User: The target is Protein E6, with this sequence: MDLPETIRDLCELLEASAESIEIPCYFCKKPLDPQDKHRFSVRDLRLTYKDGKPYGSCSRCTRQAARHERETALHTVPVTLHEIELLEGVGIDRIVLRCTNCLKPLAFTEKLAYAQGGFYAIALGNQKYRAVCRYCMRPDGQA

The starting minibinder is: NMSREEKMKRNAKYMEALAKLLKRAKEEGYSEEEARRILERFIEQVPDERSKKGLREMLELLLEALREENSQ

Computed backbone of the complex, before any changes:
Amino acid sequence: MDLPETIRDLCELLEASAESIEIPCYFCKKPLDPQDKHRFSVRDLRLTYKDGKPYGSCSRCTRQAARHERETALHTVPVTLHEIELLEGVGIDRIVLRCTNCLKPLAFTEKLAYAQGGFYAIALGNQKYRAVCRYCMRPDGQA
Amino acid sequence: NMSREEKMKRNAKYMEALAKLLKRAKEEGYSEEEARRILERFIEQVPDERSKKGLREMLELLLEALREENSQ
Repeated sequence: MDLPETIRDLCELLEASAESIEIPCYFCKKPLDPQDKHRFSVRDLRLTYKDGKPYGSCSRCTRQAARHERETALHTVPVTLHEIELLEGVGIDRIVLRCTNCLKPLAFTEKLAYAQGGFYAIALGNQKYRAVCRYCMRPDGQA
Repeated sequence: NMSREEKMKRNAKYMEALAKLLKRAKEEGYSEEEARRILERFIEQVPDERSKKGLREMLELLLEALREENSQ
């Protein structure tokens, strides 16, 4: 039995609108408001099931989780987009590179800008790669 | 003789400066064309030619994102 991984698929399964379904945040337990449901979907985040109940993440907790992940990573390694292609065995269009601040996947054109400029992404280990998206241009160390 | 970490920090500072200049231009009511000219002047002062290419691409992505925020 496959559980829905996205809010859209959950809505389809339950034959309900996103507005009618209560989805709590995994971290703070508060229900996601409509804007947070939209952002969760745009960021291509996946629902987490605990005791059969679906959880998402609100925008605030998503940013806190991203910061925590960076701060607790054992070794971060600067990597170019070409090096990620080699490590993952896929072309730049297939690379999954998420924002260090909001976890949104970088668009193809954002990845091309990094490659063209020789800018580095960060490898966190476990095939996780991060860079700053166009909406969050606030590199690490910014208060 | 810069390390990878040093290059990464330098490039992050370039991107941060670009974003801060764009934010400032928006707050001061500049048009997109005026903001582009300001950011292009900053980019022209960057000594590394490869970085300039990437920053020009990033400038266009930042302006595109700004247009998306302003649209209904």

Expert: Nothing here is measured in a lab; every structure and every effect is a computed prediction.

User: Is the binder mutation E57L tolerated without loss of affinity?

Expert: Yes, and predicted affinity even improves greatly. On the binder's third helix, E57 lies against target A113 and Q116. Leucine keeps both contacts and adds target L112, so this patch probably prefers a hydrophobic side chain to a charged one. This candidate becomes the working design.

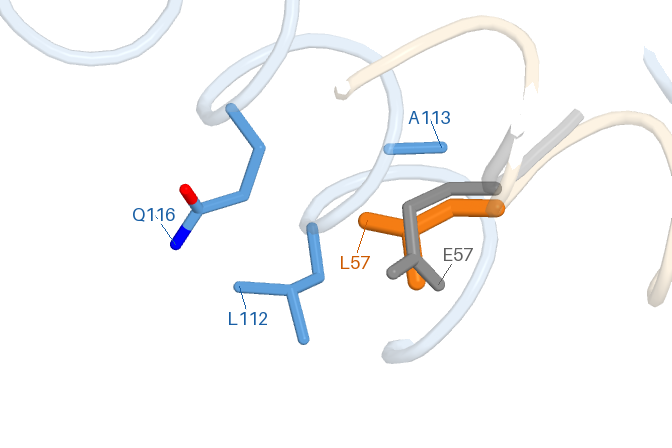
E57L beside target L112, A113 and Q116, with the old side chain gray, the new one orange and target residues blue. Each close-up shows one of several predicted models, with close polar atoms joined by dashes; the text counts only contacts that most of the models share.

User: True or false: compared with the working design, E64I changes binding very little.

Expert: False; predicted binding deteriorates sharply. E64, further along the third helix, forms a salt bridge with target R134. Isoleucine cannot pair with that positive charge, and the candidate has no reliable modelled pose.

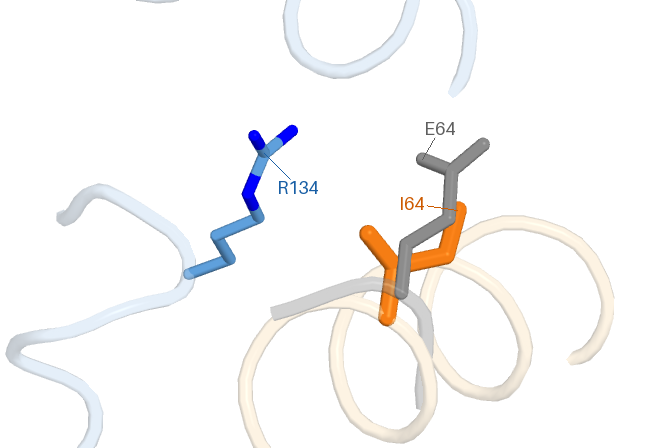
E64I with target R134.

User: How would S51Y+E64R change engagement with the target?

Expert: It greatly weakens predicted engagement. Binder S51 only grazes target G117 and F119, where tyrosine may not fit, and R64 puts a positive charge where target R134 had a negative partner. The pose is uncertain, and neither mutation can be blamed alone.

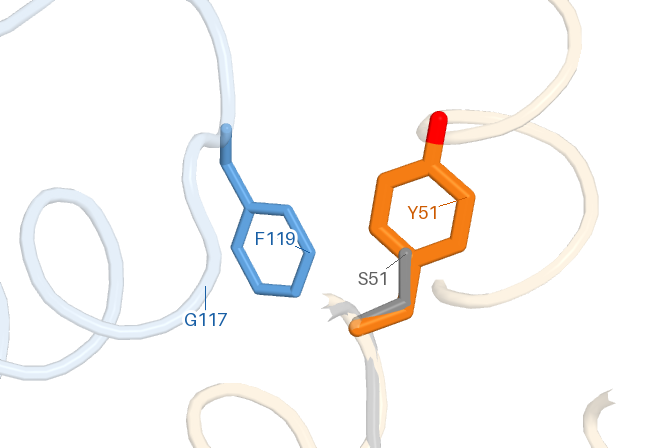
S51Y laid onto the earlier design's pose, near target G117 and F119.

User: Assume E64Y were introduced. Is binding predicted to drop?

Expert: Yes, steeply. The salt bridge to target R134 is given up again, and no dependable pose emerges. An aromatic ring apparently cannot stand in for the negative charge.

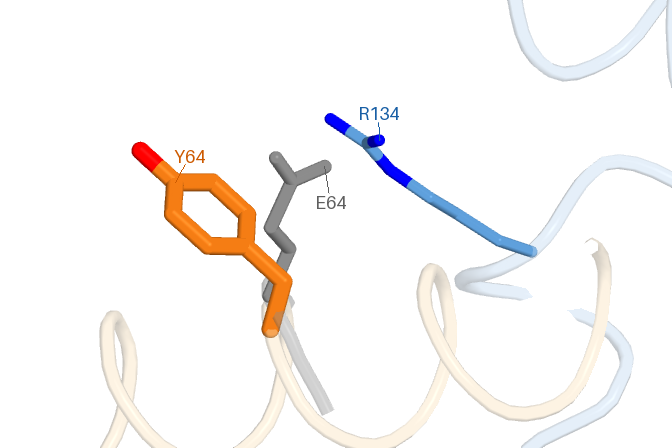
E64Y with target R134.

User: Does binding survive E68D intact?

Expert: Yes, it is predicted to stay about the same. Near the end of the third helix, E68 hydrogen-bonds to target Y135, and the shorter aspartate does too. With no clear gain, the working design keeps E68.

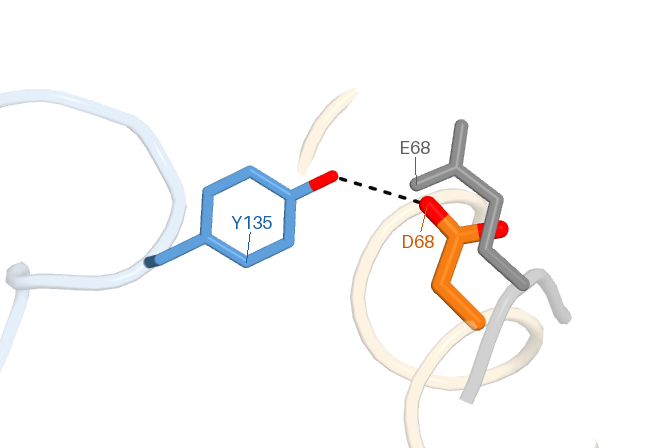
E68D with target Y135.

User: Does N11M undermine what the working design already does well?

Expert: Yes, predicted binding falls. In the binder's first helix, either side chain rests on target F119, but with methionine, binder A19 loses touch with target M137. The longer side chain may nudge the helix out of position.

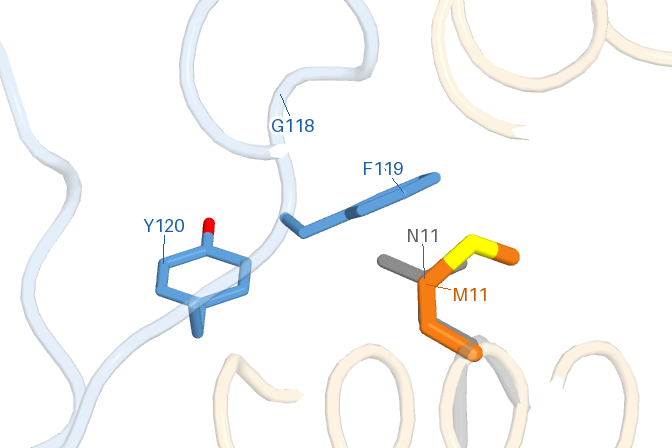
N11M near target G118, F119 and Y120.

User: Is R4V+K53R tolerated without loss of affinity?

Expert: No, much predicted affinity is lost. At the start of the first helix, R4 forms a salt bridge with target E83 and a hydrogen bond to the backbone of target P78. Valine keeps only the packing against target P78 and Y120. On the third helix, R53 barely reaches target Q116, which K53 lay against. Binder E5 also leaves target P78, while binder E69 gains a salt bridge to target R138. Losing R4's polar bonds is a plausible cause, but the two mutations are not separated.

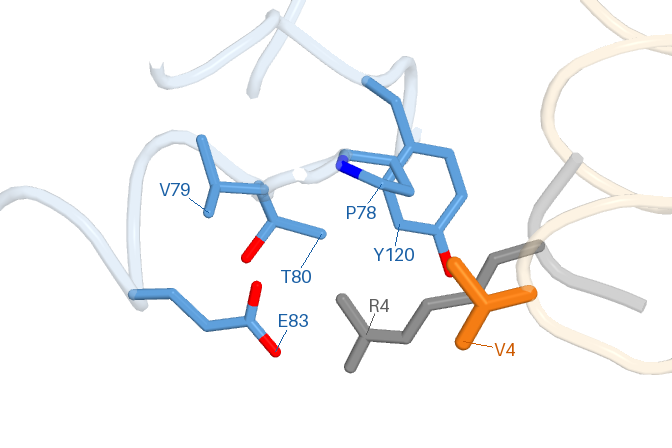
R4V among target P78, V79, T80, E83 and Y120.

User: True or false: L57R changes binding very little.

Expert: False; modelled binding deteriorates badly. Arginine retains leucine's contacts with target L112, A113 and Q116, and even hydrogen-bonds to Q116. Placing a charge on this largely nonpolar patch likely costs more than that bond returns.

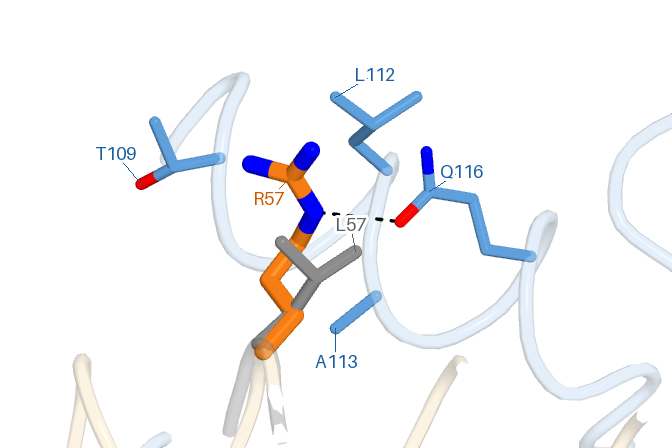
L57R near target T109, L112, A113 and Q116.

User: How would E16R+E64L change engagement?

Expert: It is expected to weaken engagement severely. Binder position 16, in the first helix, touches target P139 with either residue, whereas L64 gives up the salt bridge to target R134 and finds no lasting contact. That fits the other replacements of E64, though E16R may also contribute.

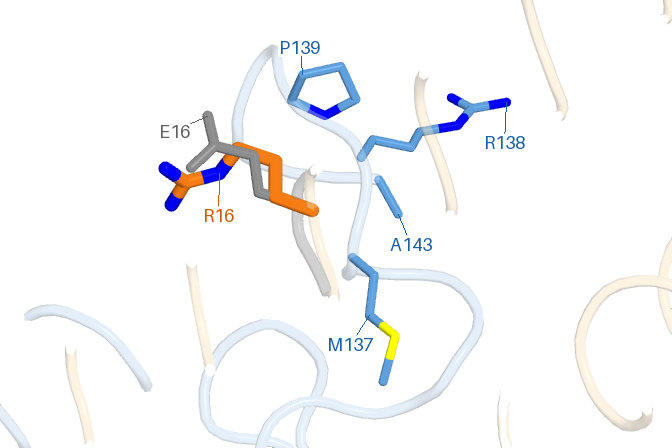
E16R near target M137, R138, P139 and A143.

User: Assume L62N were introduced. Is binding predicted to drop?

Expert: Yes, by a wide margin. L62, on the third helix, sits against target M137. Asparagine keeps that contact and hydrogen-bonds to the backbone of target R134. Binder L18 and M58 gain contacts with target M137 and R134 respectively, but M58 leaves target Y114, and binder E68 loses its bond to target Y135. A polar group seems to unsettle this hydrophobic cluster.

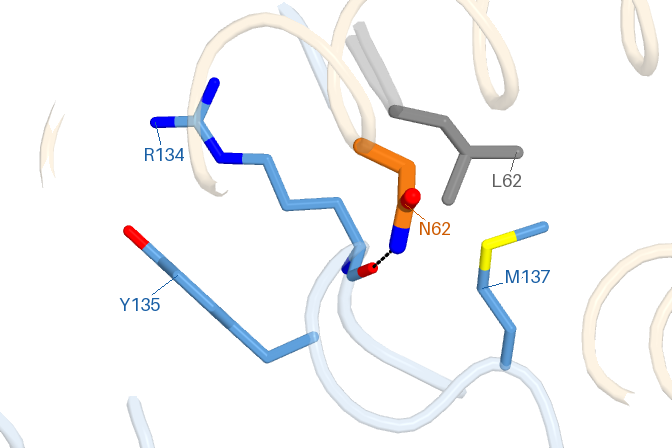
L62N with target R134, Y135 and M137.

User: Does binding survive M15L intact?

Expert: No, it is predicted to weaken. From the first helix, M15 reaches target Y114, F119 and M137; the shorter, branched leucine misses Y114. Binder R4, E5 and K7 also lose packing around target P78 and Y120. New contacts, including a hydrogen bond from binder N11 to the backbone of target G118, apparently do not compensate.

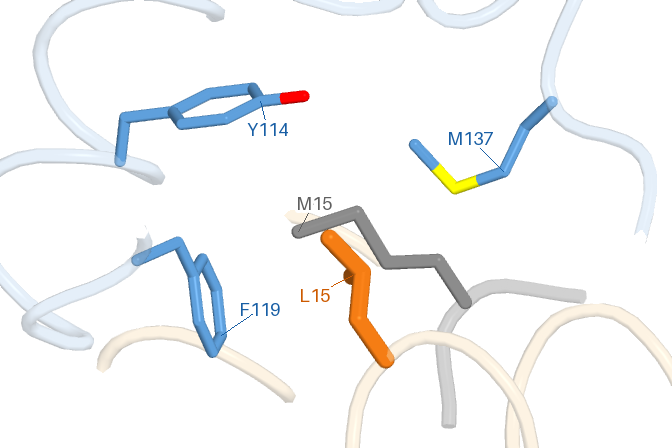
M15L with target Y114, F119 and M137.

User: Does L57D undermine the working design?

Expert: Yes, computed binding declines. Aspartate touches only target A113, giving up L112 and Q116. It is both short and charged, and glutamate and arginine also trail leucine here, which suggests that charge of either sign is unwelcome.

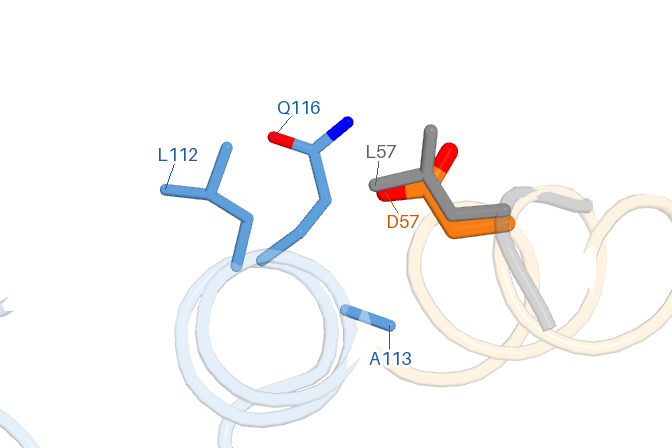
L57D with target L112, A113 and Q116.

User: Is K7W tolerated without loss of affinity?

Expert: No, predicted affinity falls heavily. K7, in the first helix, lies along target Y120, but tryptophan meets target G118 instead. Binder M8 picks up target T80, G118 and F119, while binder R4 loses its hold on target P78 and Y120. The bulky ring appears to displace this end of the helix.

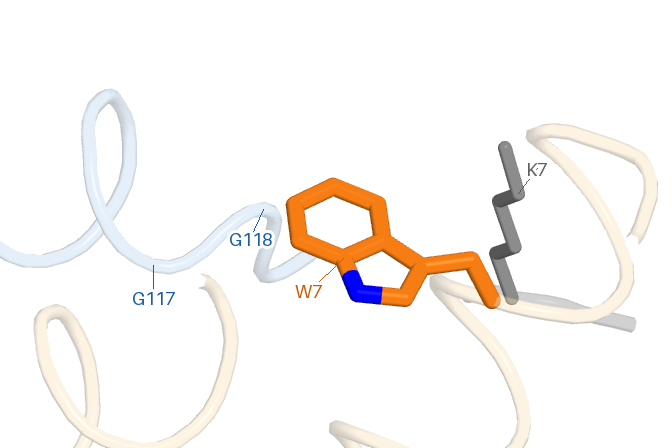
K7W near target G117 and G118, with the old binder laid onto the new pose.

User: True or false: K23Y changes binding very little.

Expert: False; predicted binding improves greatly. K23, late in the first helix, has no persistent target contact. Tyrosine settles against target R138 and P139, and binder E69 gains a salt bridge with R138. The ring probably offers a broad packing surface while removing a positive charge near that arginine. This is the new working design.

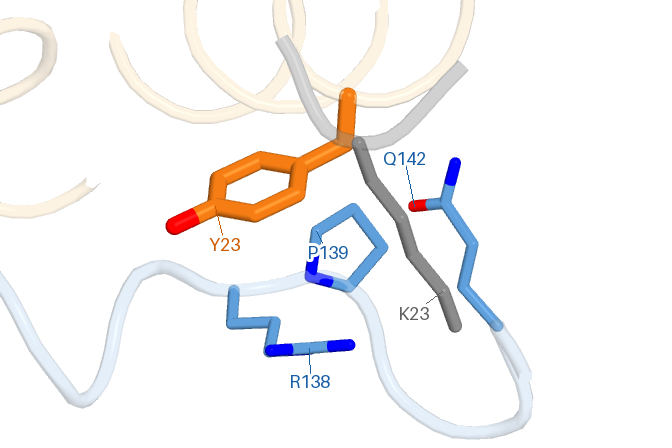
K23Y with target R138, P139 and Q142.

User: How would G54M change engagement?

Expert: It weakens modelled engagement drastically. G54, on the third helix, just brushes target A113, Q116, G117 and F119. Methionine presses against target A113, Y114, G117 and F119, and binder S51 and K53 gain contacts. However, binder R50, L55 and M58 lose their packing with target G118, F119 and Y114 respectively. Glycine likely permits a close approach that a large side chain disrupts.

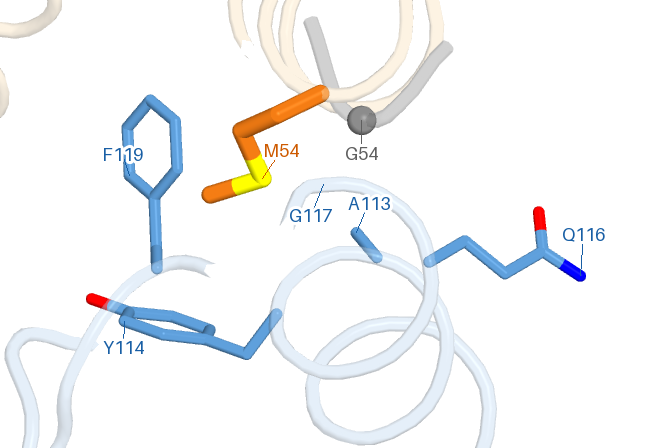
G54M among target A113, Y114, Q116, G117 and F119.

User: Assume M8A+A65V were introduced. Is binding predicted to drop?

Expert: No, it is predicted to rise. Binder position 8, in the first helix, still touches target P78 and Y120, and position 65, in the third, still touches target R134 and Y135. The unchanged contacts do not explain the gain, and neither mutation can be credited alone. Both enter the working design.

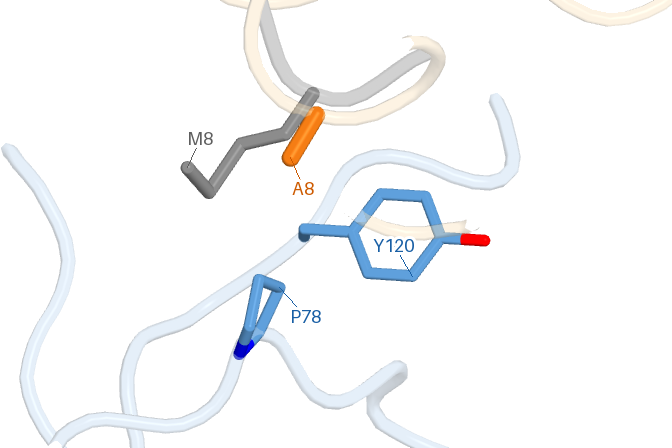
M8A with target P78 and Y120.

User: Does binding survive L57Y intact?

Expert: Yes, predicted binding is essentially level. Tyrosine covers target L112, A113 and Q116 as leucine does, consistent with a preference for sizeable uncharged residues. Binder M15 and V65 add contacts with target M137 and R138 respectively, without clear benefit, so L57 stays.

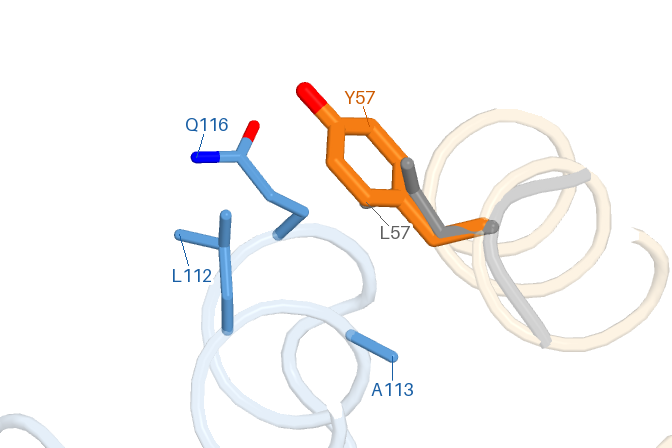
L57Y with target L112, A113 and Q116.

User: Does K20F undermine the working design?

Expert: No, it keeps pace in the predictions. K20, in the first helix, rests on target P139, which phenylalanine only skims. Binder N11 gains a hydrogen bond to the backbone of target G118, while binder K26 comes near the like-charged target R138. These shifts may offset each other, and K20 stays.

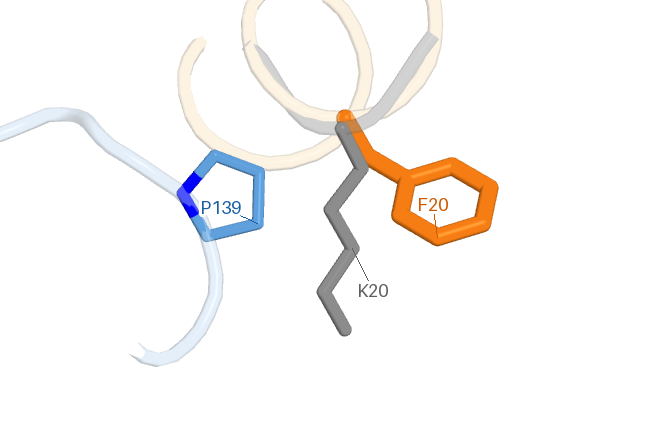
K20F with target P139.

User: Which design is best overall, and what does this target want from a binder?

Expert: The best carries E57L+K23Y+M8A+A65V, with a confidently modelled interface and far better predicted binding than the start: NMSREEKAKRNAKYMEALAKLLYRAKEEGYSEEEARRILERFIEQVPDERSKKGLRLMLELLLEVLREENSQ

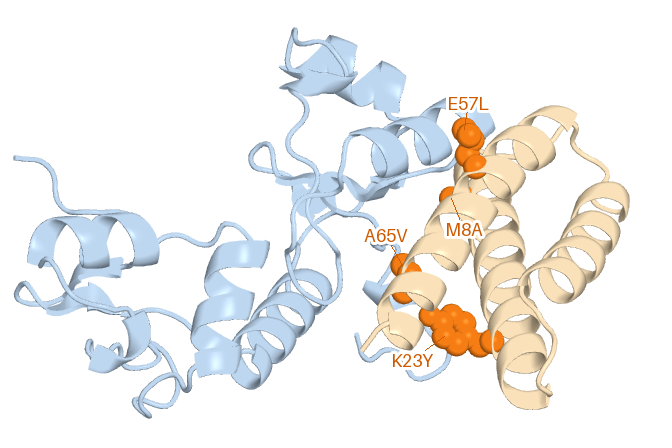
The final complex, with the target pale blue, the binder pale orange and side chains that differ from the start as orange spheres.

The predictions favor a hydrophobic center formed by the binder's first and third helices. Position 57 wants leucine or tyrosine against target L112, A113 and Q116. Binder M15, L55, M58 and L62 cover target Y114, F119 and M137, with methionine preferred to leucine at 15 and leucine to asparagine at 62. Binder Y23 extends the interface to target R138 and P139, and A8 and V65 are favored as a pair.

Around that center, the predictions favor keeping binder E64 opposite target R134, since every candidate replacing it fares far worse. Binder R4 facing target E83 and P78 also looks worth keeping, though it is only changed alongside another residue. Either acidic side chain at binder position 68 serves target Y135.

They disfavor charge at binder position 57, and added bulk where K7, N11 and G54 sit. An extra contact or hydrogen bond is no assurance of better predicted binding, especially when it displaces contacts already in place.